# A nanobody against the strand and helix face of a bacterial ribosome-associated protein

The surface this nanobody covers, on a bacterial ribosome-associated protein, consists of several β-strands, the loops around them and one side of a helix. It mixes nonpolar side chains with acidic ones.

Target sequence: MTNRDDHAATTSDAPAHAESLPLRDDMIRLGQALKLAALVDDGAMAREVIEAGEVTVNGQVRTQRGAQLRDGDVVEFAGEAFVVAASRA

Starting nanobody: QLQLVESGGGLVQAGGSLRLSCTASGSAEHMGWFRQGPGKEREFVAYISWDASRIYYADSVKGRFTISRDNAKNTLYLQMNSLKSEDTAVYYCAAAGGGIVARLVWGKGTRVTVSS

Here is the predicted structure of the unmutated complex.
């Protein structure tokens, strides 16, 4: 595989608010979404829980950390749920 | 803060229909339904965007459930047809505001019991 599956945005002070950040291609990867939602501490933990089948998107288990999420996708993990609102930049 | 109040739950025979409503105290871009059956974790049921241009369903309810919203009334609906005993659950309305990843706010739930 020649794909790049890690594109972690670096934030210095606060998690991103959607309208002020220049998101590339108006999407977010599943591992990034878990980190932004503060459900995991880092990318390694994100990969571990996703690959173990503990995360769903729109009710479907997703095992690929690099799965691309669209605006309106609903992510569930560890009894929490979030909606992705990416793309309105 | 945004508040959500569900209604319309009840006892219904298998094969029957029921319509749930959720009134929000204000506008929400993202709204949806979740459910929690006896002894199970809460699970996604359906999602709808503000203009209904994006609608998603869990596979277990596709073709049987229809989500809709009336933005003038800040009200979300779930039409549930062809109900099965497996649909027995507390149904929760959910909504989120803006942001790249927006945490859902939950209603108190409304109970649906499907008898065979």
């Amino acid at each position: 595989m020649t794909n790049r599956d890690d594109h972690a945005a670096t934030t210095s002070d606060a998690p991103a608010h959607a309208e002020s950040l220049p998101l590339r291609d108006d999407m977010i990867r599943l591992g990034q979404a878990l980190k932004l939602a503060a459900l995991v501490d880092d990318g390694a933990m994100a990969r571990e829980v996703i690959e173990a089948g503990e995360v769903t998107v729109n009710g479907q288990v997703r095992t690929q950390r690099g799965a691309q999420l669209r605006d309106g996708d609903v992510v569930e993990f560890a009894g929490e749920a979030f909606v992705v609102a990416a793309s309105r930049a | 803060q945004l508040q959500l109040v569900e209604s319309g739950g009840g006892l219904v025979q298998a094969g029957g229909s029921l319509r749930l409503s959720c009134t929000a105290s204000g506008s929400a871009e993202h709204m949806g339904w979740f459910r929690q059956g006896p002894g199970k974790e809460r699970e996604f049921v359906a999602y709808i965007s503000w203009d209904a241009s994006r609608i998603y369903y869990a596979d277990s309810v596709k073709g049987r459930f229809t989500i809709s919203r009336d933005n003038a009334k800040n009200t979300l609906y779930l039409q549930m047809n062809s109900l099965k005993s497996e649909d027995t659950a507390v149904y929760y309305c959910a909504a989120a505001g803006g942001g790249i990843v927006a945490r859902l706010v939950w209603g108190k739930g409304t109970r649906v019991t499907v008898s065979s």

Numbering is sequential along each chain and follows no antibody scheme. All structures and outcomes here are model predictions, not experimental results.

In the starting model, the binder's third variable loop, CDR3, runs along target residues A81 to A85, while its CDR2 and framework lie over target N58 to Q60 and D71 to E76. Each mutant is made from the reference, the best design so far, and ranked against it.

## CDR3 and the CDR2 flank

Q: Will the target be bound less tightly, by prediction, after V101L/A102G/R103P?

A: Yes, less tightly, so the start remains the reference. In its CDR3, V101 nestles against target A33, L36, A37 and F82, A102 pairs backbones with target V83, and R103 forms a salt bridge with target E80. The mutant cannot be placed reliably. Flexible glycine and proline, which lacks a backbone NH, may disrupt strand pairing, but no edit is isolated.

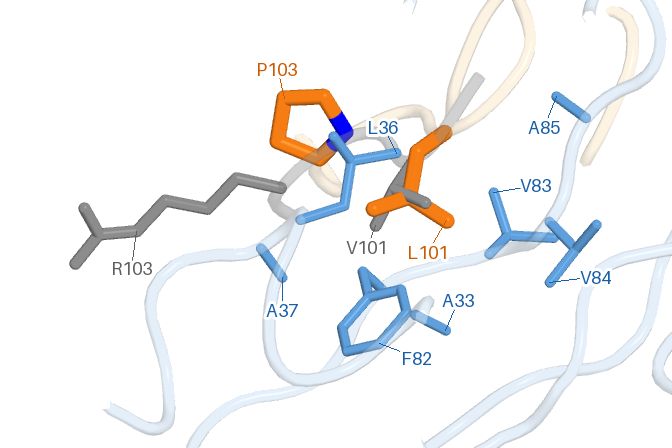
V101L and R103P near target A33, L36, A37 and F82, with old side chains gray, new ones orange and target residues blue. Dashes in these pictures mark polar contacts in a single prediction; the text counts only contacts that most of the models share.

Q: Hypothetically, would Y47K make this nanobody worse at binding the target or better?

A: Worse, the model predicts, and Y47 stays. This tyrosine at the edge of CDR2 rests on target G72 and V74. With lysine, no dependable complex emerges; a flexible, charged chain is probably a poor cover for that nonpolar patch.

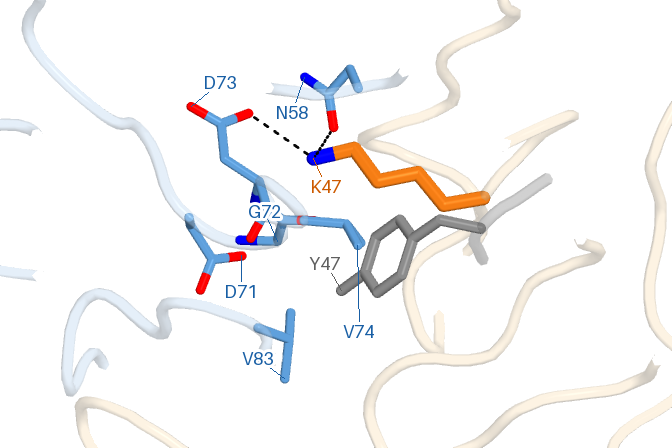
Y47K beside target G72, V74 and V83.

Q: If the reference acquires I100N/R103G/L104E, which direction would predicted binding move?

A: Downward, most likely, so the edits are dropped. In CDR3, I100 pairs backbones with target A85, R103 meets target E80, and L104 bonds to the backbone of target A81 while touching A81 and V83. The mutant's placement is uncertain. Glutamate may be costly in that nonpolar setting, though any of the edits could contribute.

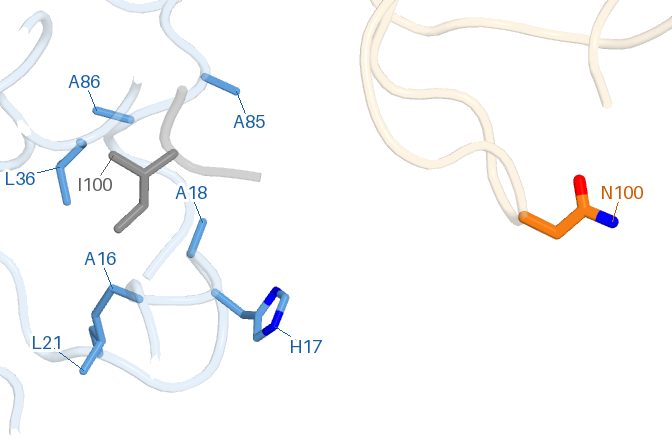
I100N near target L36, A85 and A86, with the mutant laid onto the earlier design's pose.

Q: Is R54E/Y56K/A96M a neutral change as far as predicted binding goes?

A: No, it's detrimental, and the reference stands. On the CDR2 side, R54 hydrogen-bonds to the backbone of target D71, and Y56 lies against target N58 and G72. In CDR3, A96 only grazes target V83. The mutant has no trustworthy arrangement, so repulsion between its E54 and target D71 is just one possible cause.

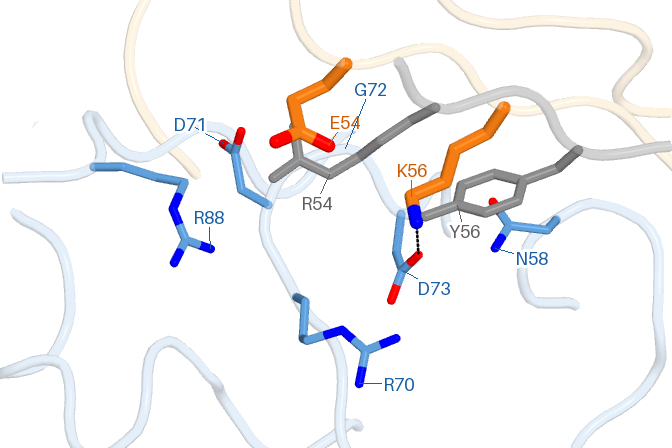
R54E and Y56K near target N58, D71 and G72.

Q: Is the target expected to be bound less tightly after I100R?

A: No, more tightly, and this mutant becomes the reference. Arginine keeps the backbone pairing with target A85 and adds hydrogen bonds to the backbone of target M27 and A85, which may explain the gain. Elsewhere, binder Y56 gains a bond to the backbone of target D71, while binder F44 loses its backbone bond to target E76.

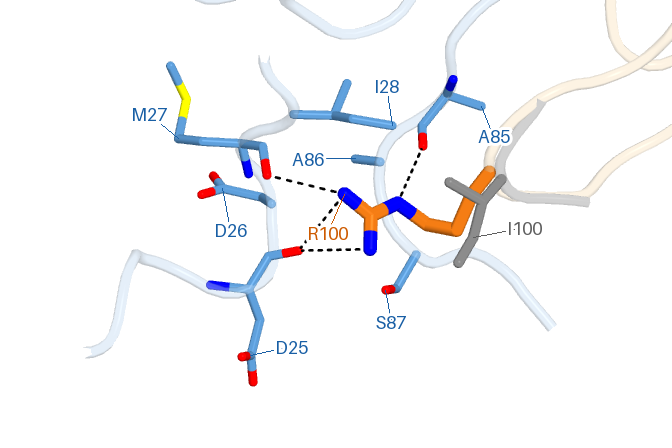
I100R beside target D25, M27 and A85.

## Around target D71, G72 and V83

Q: Would R54Q make the nanobody worse or better at binding, in the model?

A: Neither better nor worse, so it is not adopted. In this reference, R54 has a salt bridge with target D71 and a hydrogen bond to its backbone. Glutamine merely touches that aspartate, which suggests that the polar links bring little net benefit.

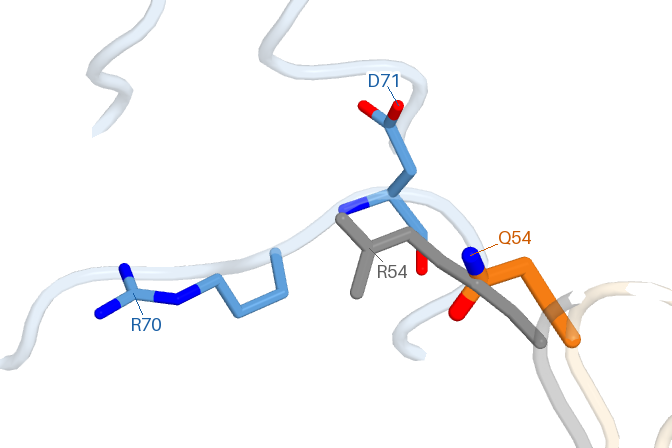
R54Q beside target R70 and D71.

Q: Supposing the reference takes on Y56H, which way would computed binding move?

A: Upward, most likely, and H56 is carried forward. Tyrosine contacts target N58 and G72 and bonds to the backbone of target D71. Histidine stays against target N58 and hydrogen-bonds instead to target D73 and the G72 backbone. The smaller side chain may simply fit better; the new bonds need not be the cause.

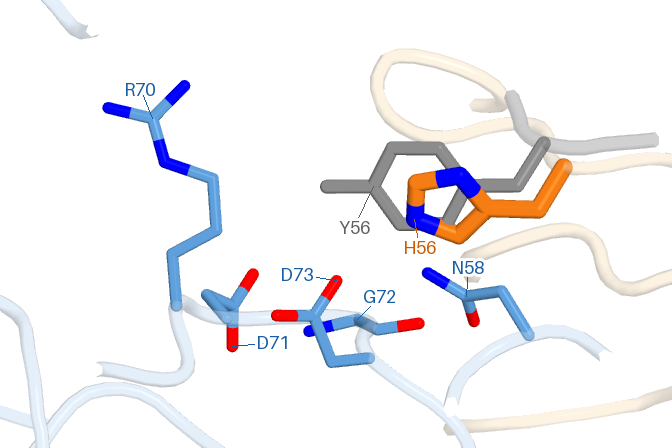
Y56H among target N58, G72 and D73.

Q: Is H30F neutral for predicted binding?

A: No, it's strongly detrimental, and H30 stays. This CDR1 histidine leans on target V83, whereas phenylalanine contacts target A85. Binder H56 also loses its bond to the backbone of target G72. The larger, nonpolar ring may shift how the nanobody sits.

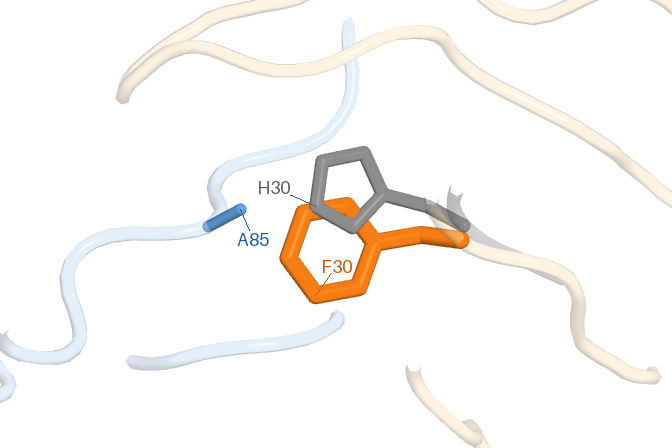
H30F near target A85, with the old binder laid onto the new pose.

Q: Will the modelled hold on the target be looser after Y47Q/H56R/A102Y?

A: Yes, far looser, and none of the edits is kept. Q47 still touches target G72 and V74 but loses the tyrosine's contact with V83. R56 trades the histidine's bonds for a salt bridge with target D73 and a bond to the D71 backbone, which binder R54 gives up. Y102 preserves the pairing with target V83, and binder H30 gains contacts with target D71 and A85. Lost aromatic packing may matter, but these contacts do not clearly explain so large a fall.

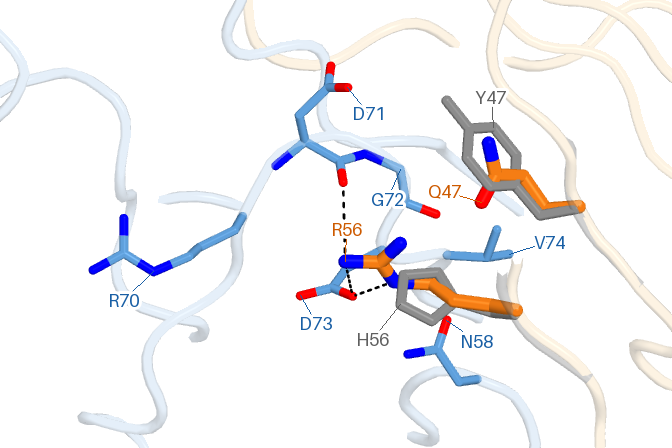
Y47Q and H56R near target D71, D73 and V74, with the old binder laid onto the new pose.

Q: Hypothetically, would L104D make the nanobody a worse binder or a better one?

A: Far worse, by prediction, so leucine remains. Besides pairing backbones with target A81, this CDR3 residue covers target A81 and V83. The mutant yields no reliable complex, plausibly because aspartate would have to shed water against nonpolar groups that cannot offset its charge.

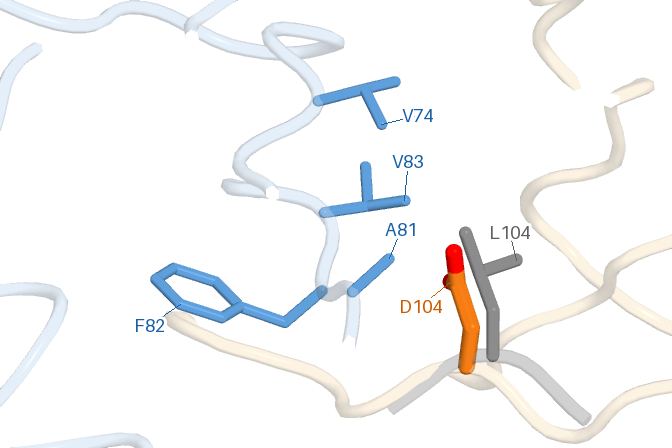
L104D near target A81, F82 and V83.

Q: If R54I enters the reference, where would predicted binding go?

A: Upward, most likely, making this the new reference. R54 bonds to the backbone of target D71 but now lies against target R70, another positive residue. Isoleucine settles onto target D71 and G72. Relief of repulsion may help, though the flat result for R54Q in an earlier reference suggests that nonpolar packing also matters.

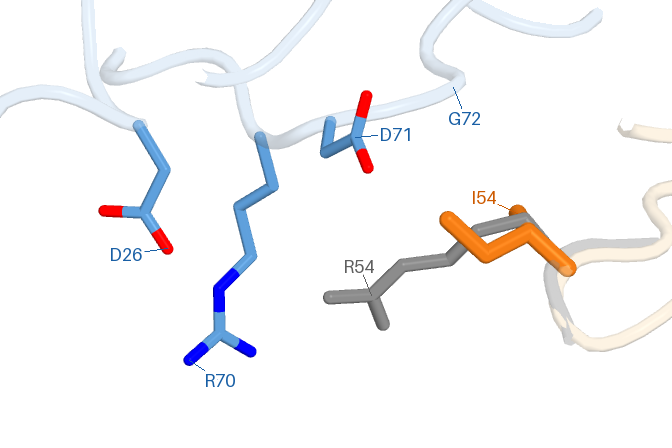
R54I beside target R70, D71 and G72.

Q: As far as computed binding goes, is H30N a neutral change?

A: No, it's highly detrimental, and it is discarded. Histidine contacts target V83, while the asparagine mutant cannot be positioned with confidence. Asparagine can mimic some of histidine's hydrogen bonding, so the missing feature may be the ring's shape and packing surface.

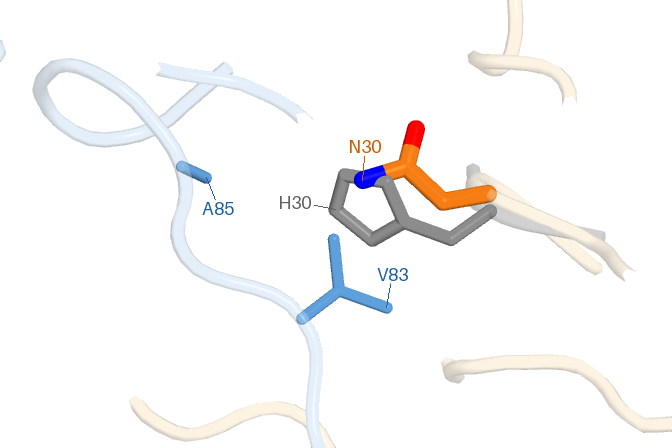
H30N near target V83 and A85, with the mutant laid onto the earlier design's pose.

## The helix face and the borders of the site

Q: Does the model have the target bound less tightly after R100V/V101I/R103M?

A: No, more tightly, and all three edits join the reference. V100 keeps the pairing with target A85 but drops the arginine's bond, in this reference, to the backbone of target D25. I101 adds target A33 to the valine's contacts with L36, A37 and F82. M103 exchanges a salt bridge with target E80 and a bond to the A37 backbone for packing against A37 and F82. Binder L104 now reaches target F82 too. Fuller nonpolar coverage is a plausible reason, though no single edit can take the credit.

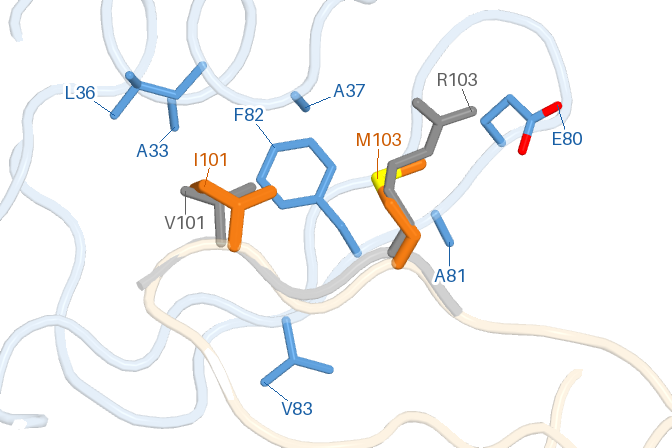
V101I and R103M near target A33, A37, E80 and F82.

Q: Would H56V leave predicted binding worse or better?

A: Neither, and H56 is retained. Valine keeps the contact with target N58 but lacks the bond to the G72 backbone. Binder F34 gains contact with target V74, while binder I54 loses target G72. The histidine's bond therefore seems dispensable, and compact size may count for more.

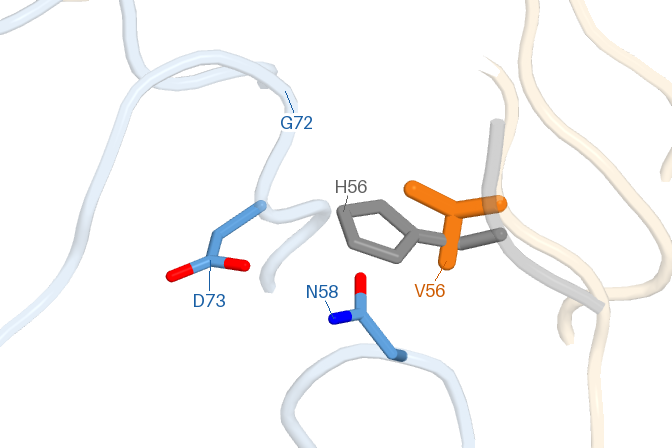
H56V beside target N58, G72 and D73.

Q: Were the reference to acquire G98D, which direction would modelled binding move?

A: Probably nowhere; it stays flat, and glycine is kept. G98 in CDR3 has no consistent target contact, whereas aspartate forms a salt bridge with target R88. A charge pair near the target's chain end may gain little in competition with water.

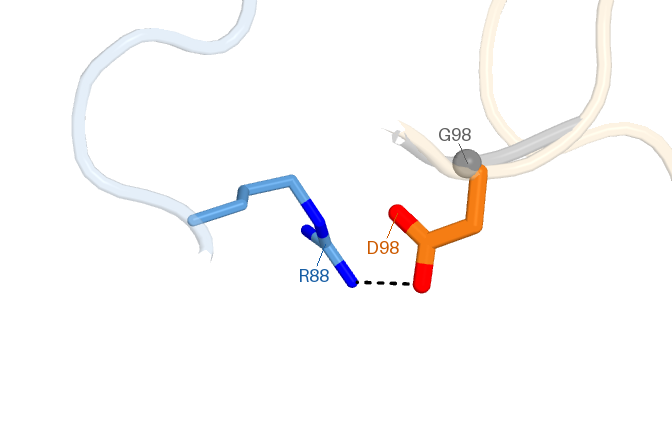
G98D beside target R88.

Q: Is L104V neutral where predicted binding is concerned?

A: Yes, neutral, so the reference is unchanged. Valine keeps the backbone bond to target A81 and the packing against A81 and F82, losing only the contact with V83. Set beside L104D, this suggests that nonpolar character matters more here than length.

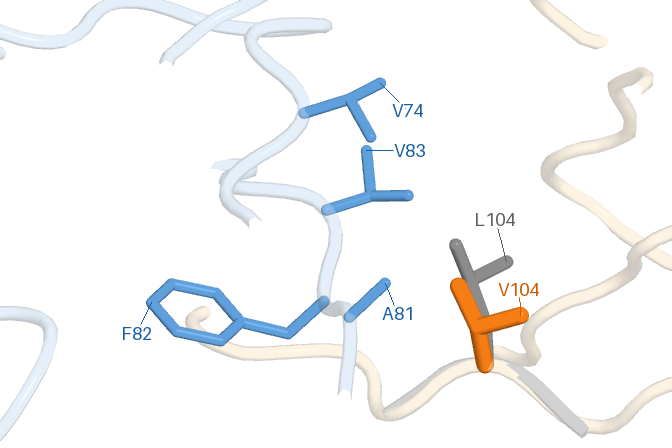
L104V near target A81, F82 and V83.

## The target loops at D71 and A85

Q: Will the target be held less tightly, in the prediction, after H30Y?

A: Yes, much less tightly, so histidine stays. Tyrosine retains the contact with target V83, adds G72 and A85, and hydrogen-bonds to target D71. As with H30F, binder H56 loses its bond to target G72, but H56V gives that up without penalty. The contacts alone do not explain the drop; a bulkier ring may disturb the overall fit.

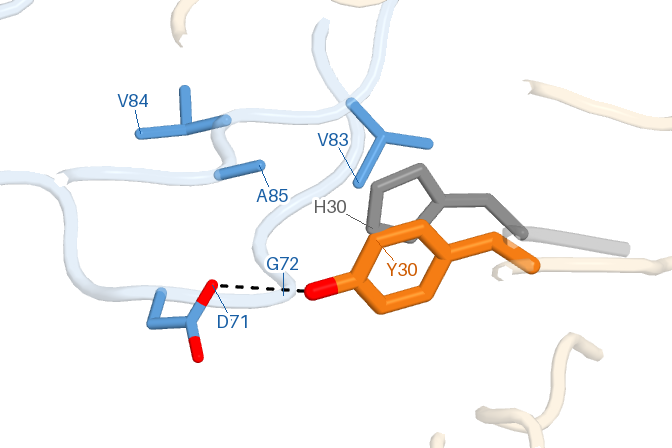
H30Y among target D71, G72, V83 and A85.

Q: Hypothetically, would I54R make binding worse or better?

A: Worse, as computed, and I54 remains. Restoring arginine replaces the packing against target D71 and G72 with a bond to the D71 backbone, and returns a positive charge close to target R70. This mirrors R54I and supports the same reading.

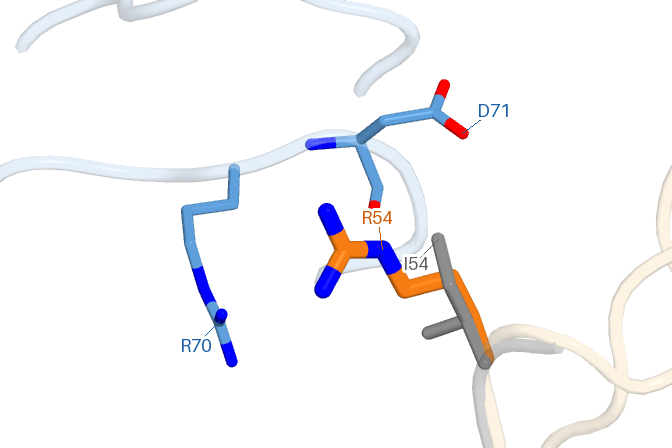
I54R near target R70 and D71, with the old binder laid onto the new pose.

Q: If the reference picks up E29D/V100Y/A102M, which way is binding expected to move?

A: Downward, most likely, and the edits are left out. Binder position 29, in CDR1, has no steady target contact before or after. Y100 and M102 keep their backbone pairing with target A85 and V83, and Y100 adds contact with target I28. Binder M103 gains target E80, while L104 loses target F82. Bulkier side chains may unsettle CDR3, but their effects cannot be separated.

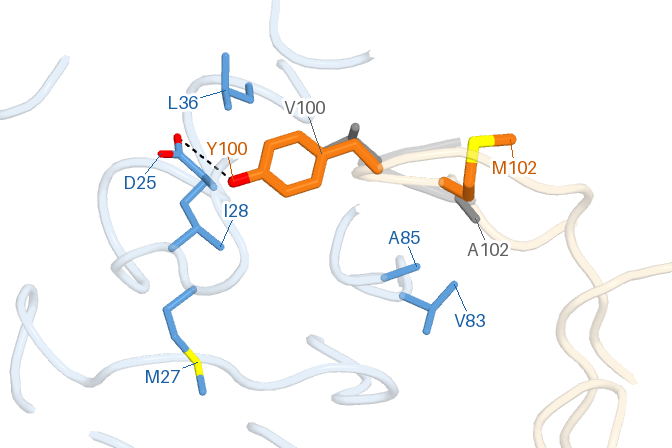
V100Y and A102M near target I28, V83 and A85.

## The whole interface

The best design in the series differs from the start by R54I/Y56H/I100V/V101I/R103M. It ranks far above the start in predicted binding, and its interface is modelled with confidence.

Final sequence: QLQLVESGGGLVQAGGSLRLSCTASGSAEHMGWFRQGPGKEREFVAYISWDASIIHYADSVKGRFTISRDNAKNTLYLQMNSLKSEDTAVYYCAAAGGGVIAMLVWGKGTRVTVSS

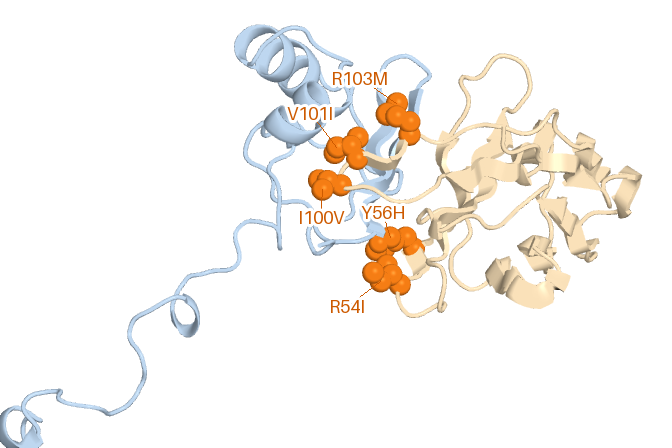
The whole final complex, with the target pale blue, the binder pale orange and side chains that differ from the start as orange spheres.

The predictions favor a CDR3 that lies like an extra strand along the target, with binder positions 100, 102 and 104 pairing backbones with target A85, V83 and A81. Nonpolar side chains suit it: I101 and M103, introduced together with V100, cover the target's helix and F82, and either leucine or valine serves at 104.

Elsewhere on the binder, they favor histidine at 30 against target V83, tyrosine at 47 over target G72 and V74, nonpolar isoleucine at 54, and a compact residue such as histidine or valine at 56. Binder F34, F44, D59 and W106 complete the interface but are untested.

The predictions argue against phenylalanine, tyrosine or asparagine at binder position 30, an acid at 104, lysine at 47, and arginine at 54 beside target R70. Glycine, proline or bulky replacements in the paired stretch of CDR3 also appear in poorer mutants, though only alongside other edits. An added hydrogen bond or salt bridge is not, by itself, a reason to expect tighter binding to this surface.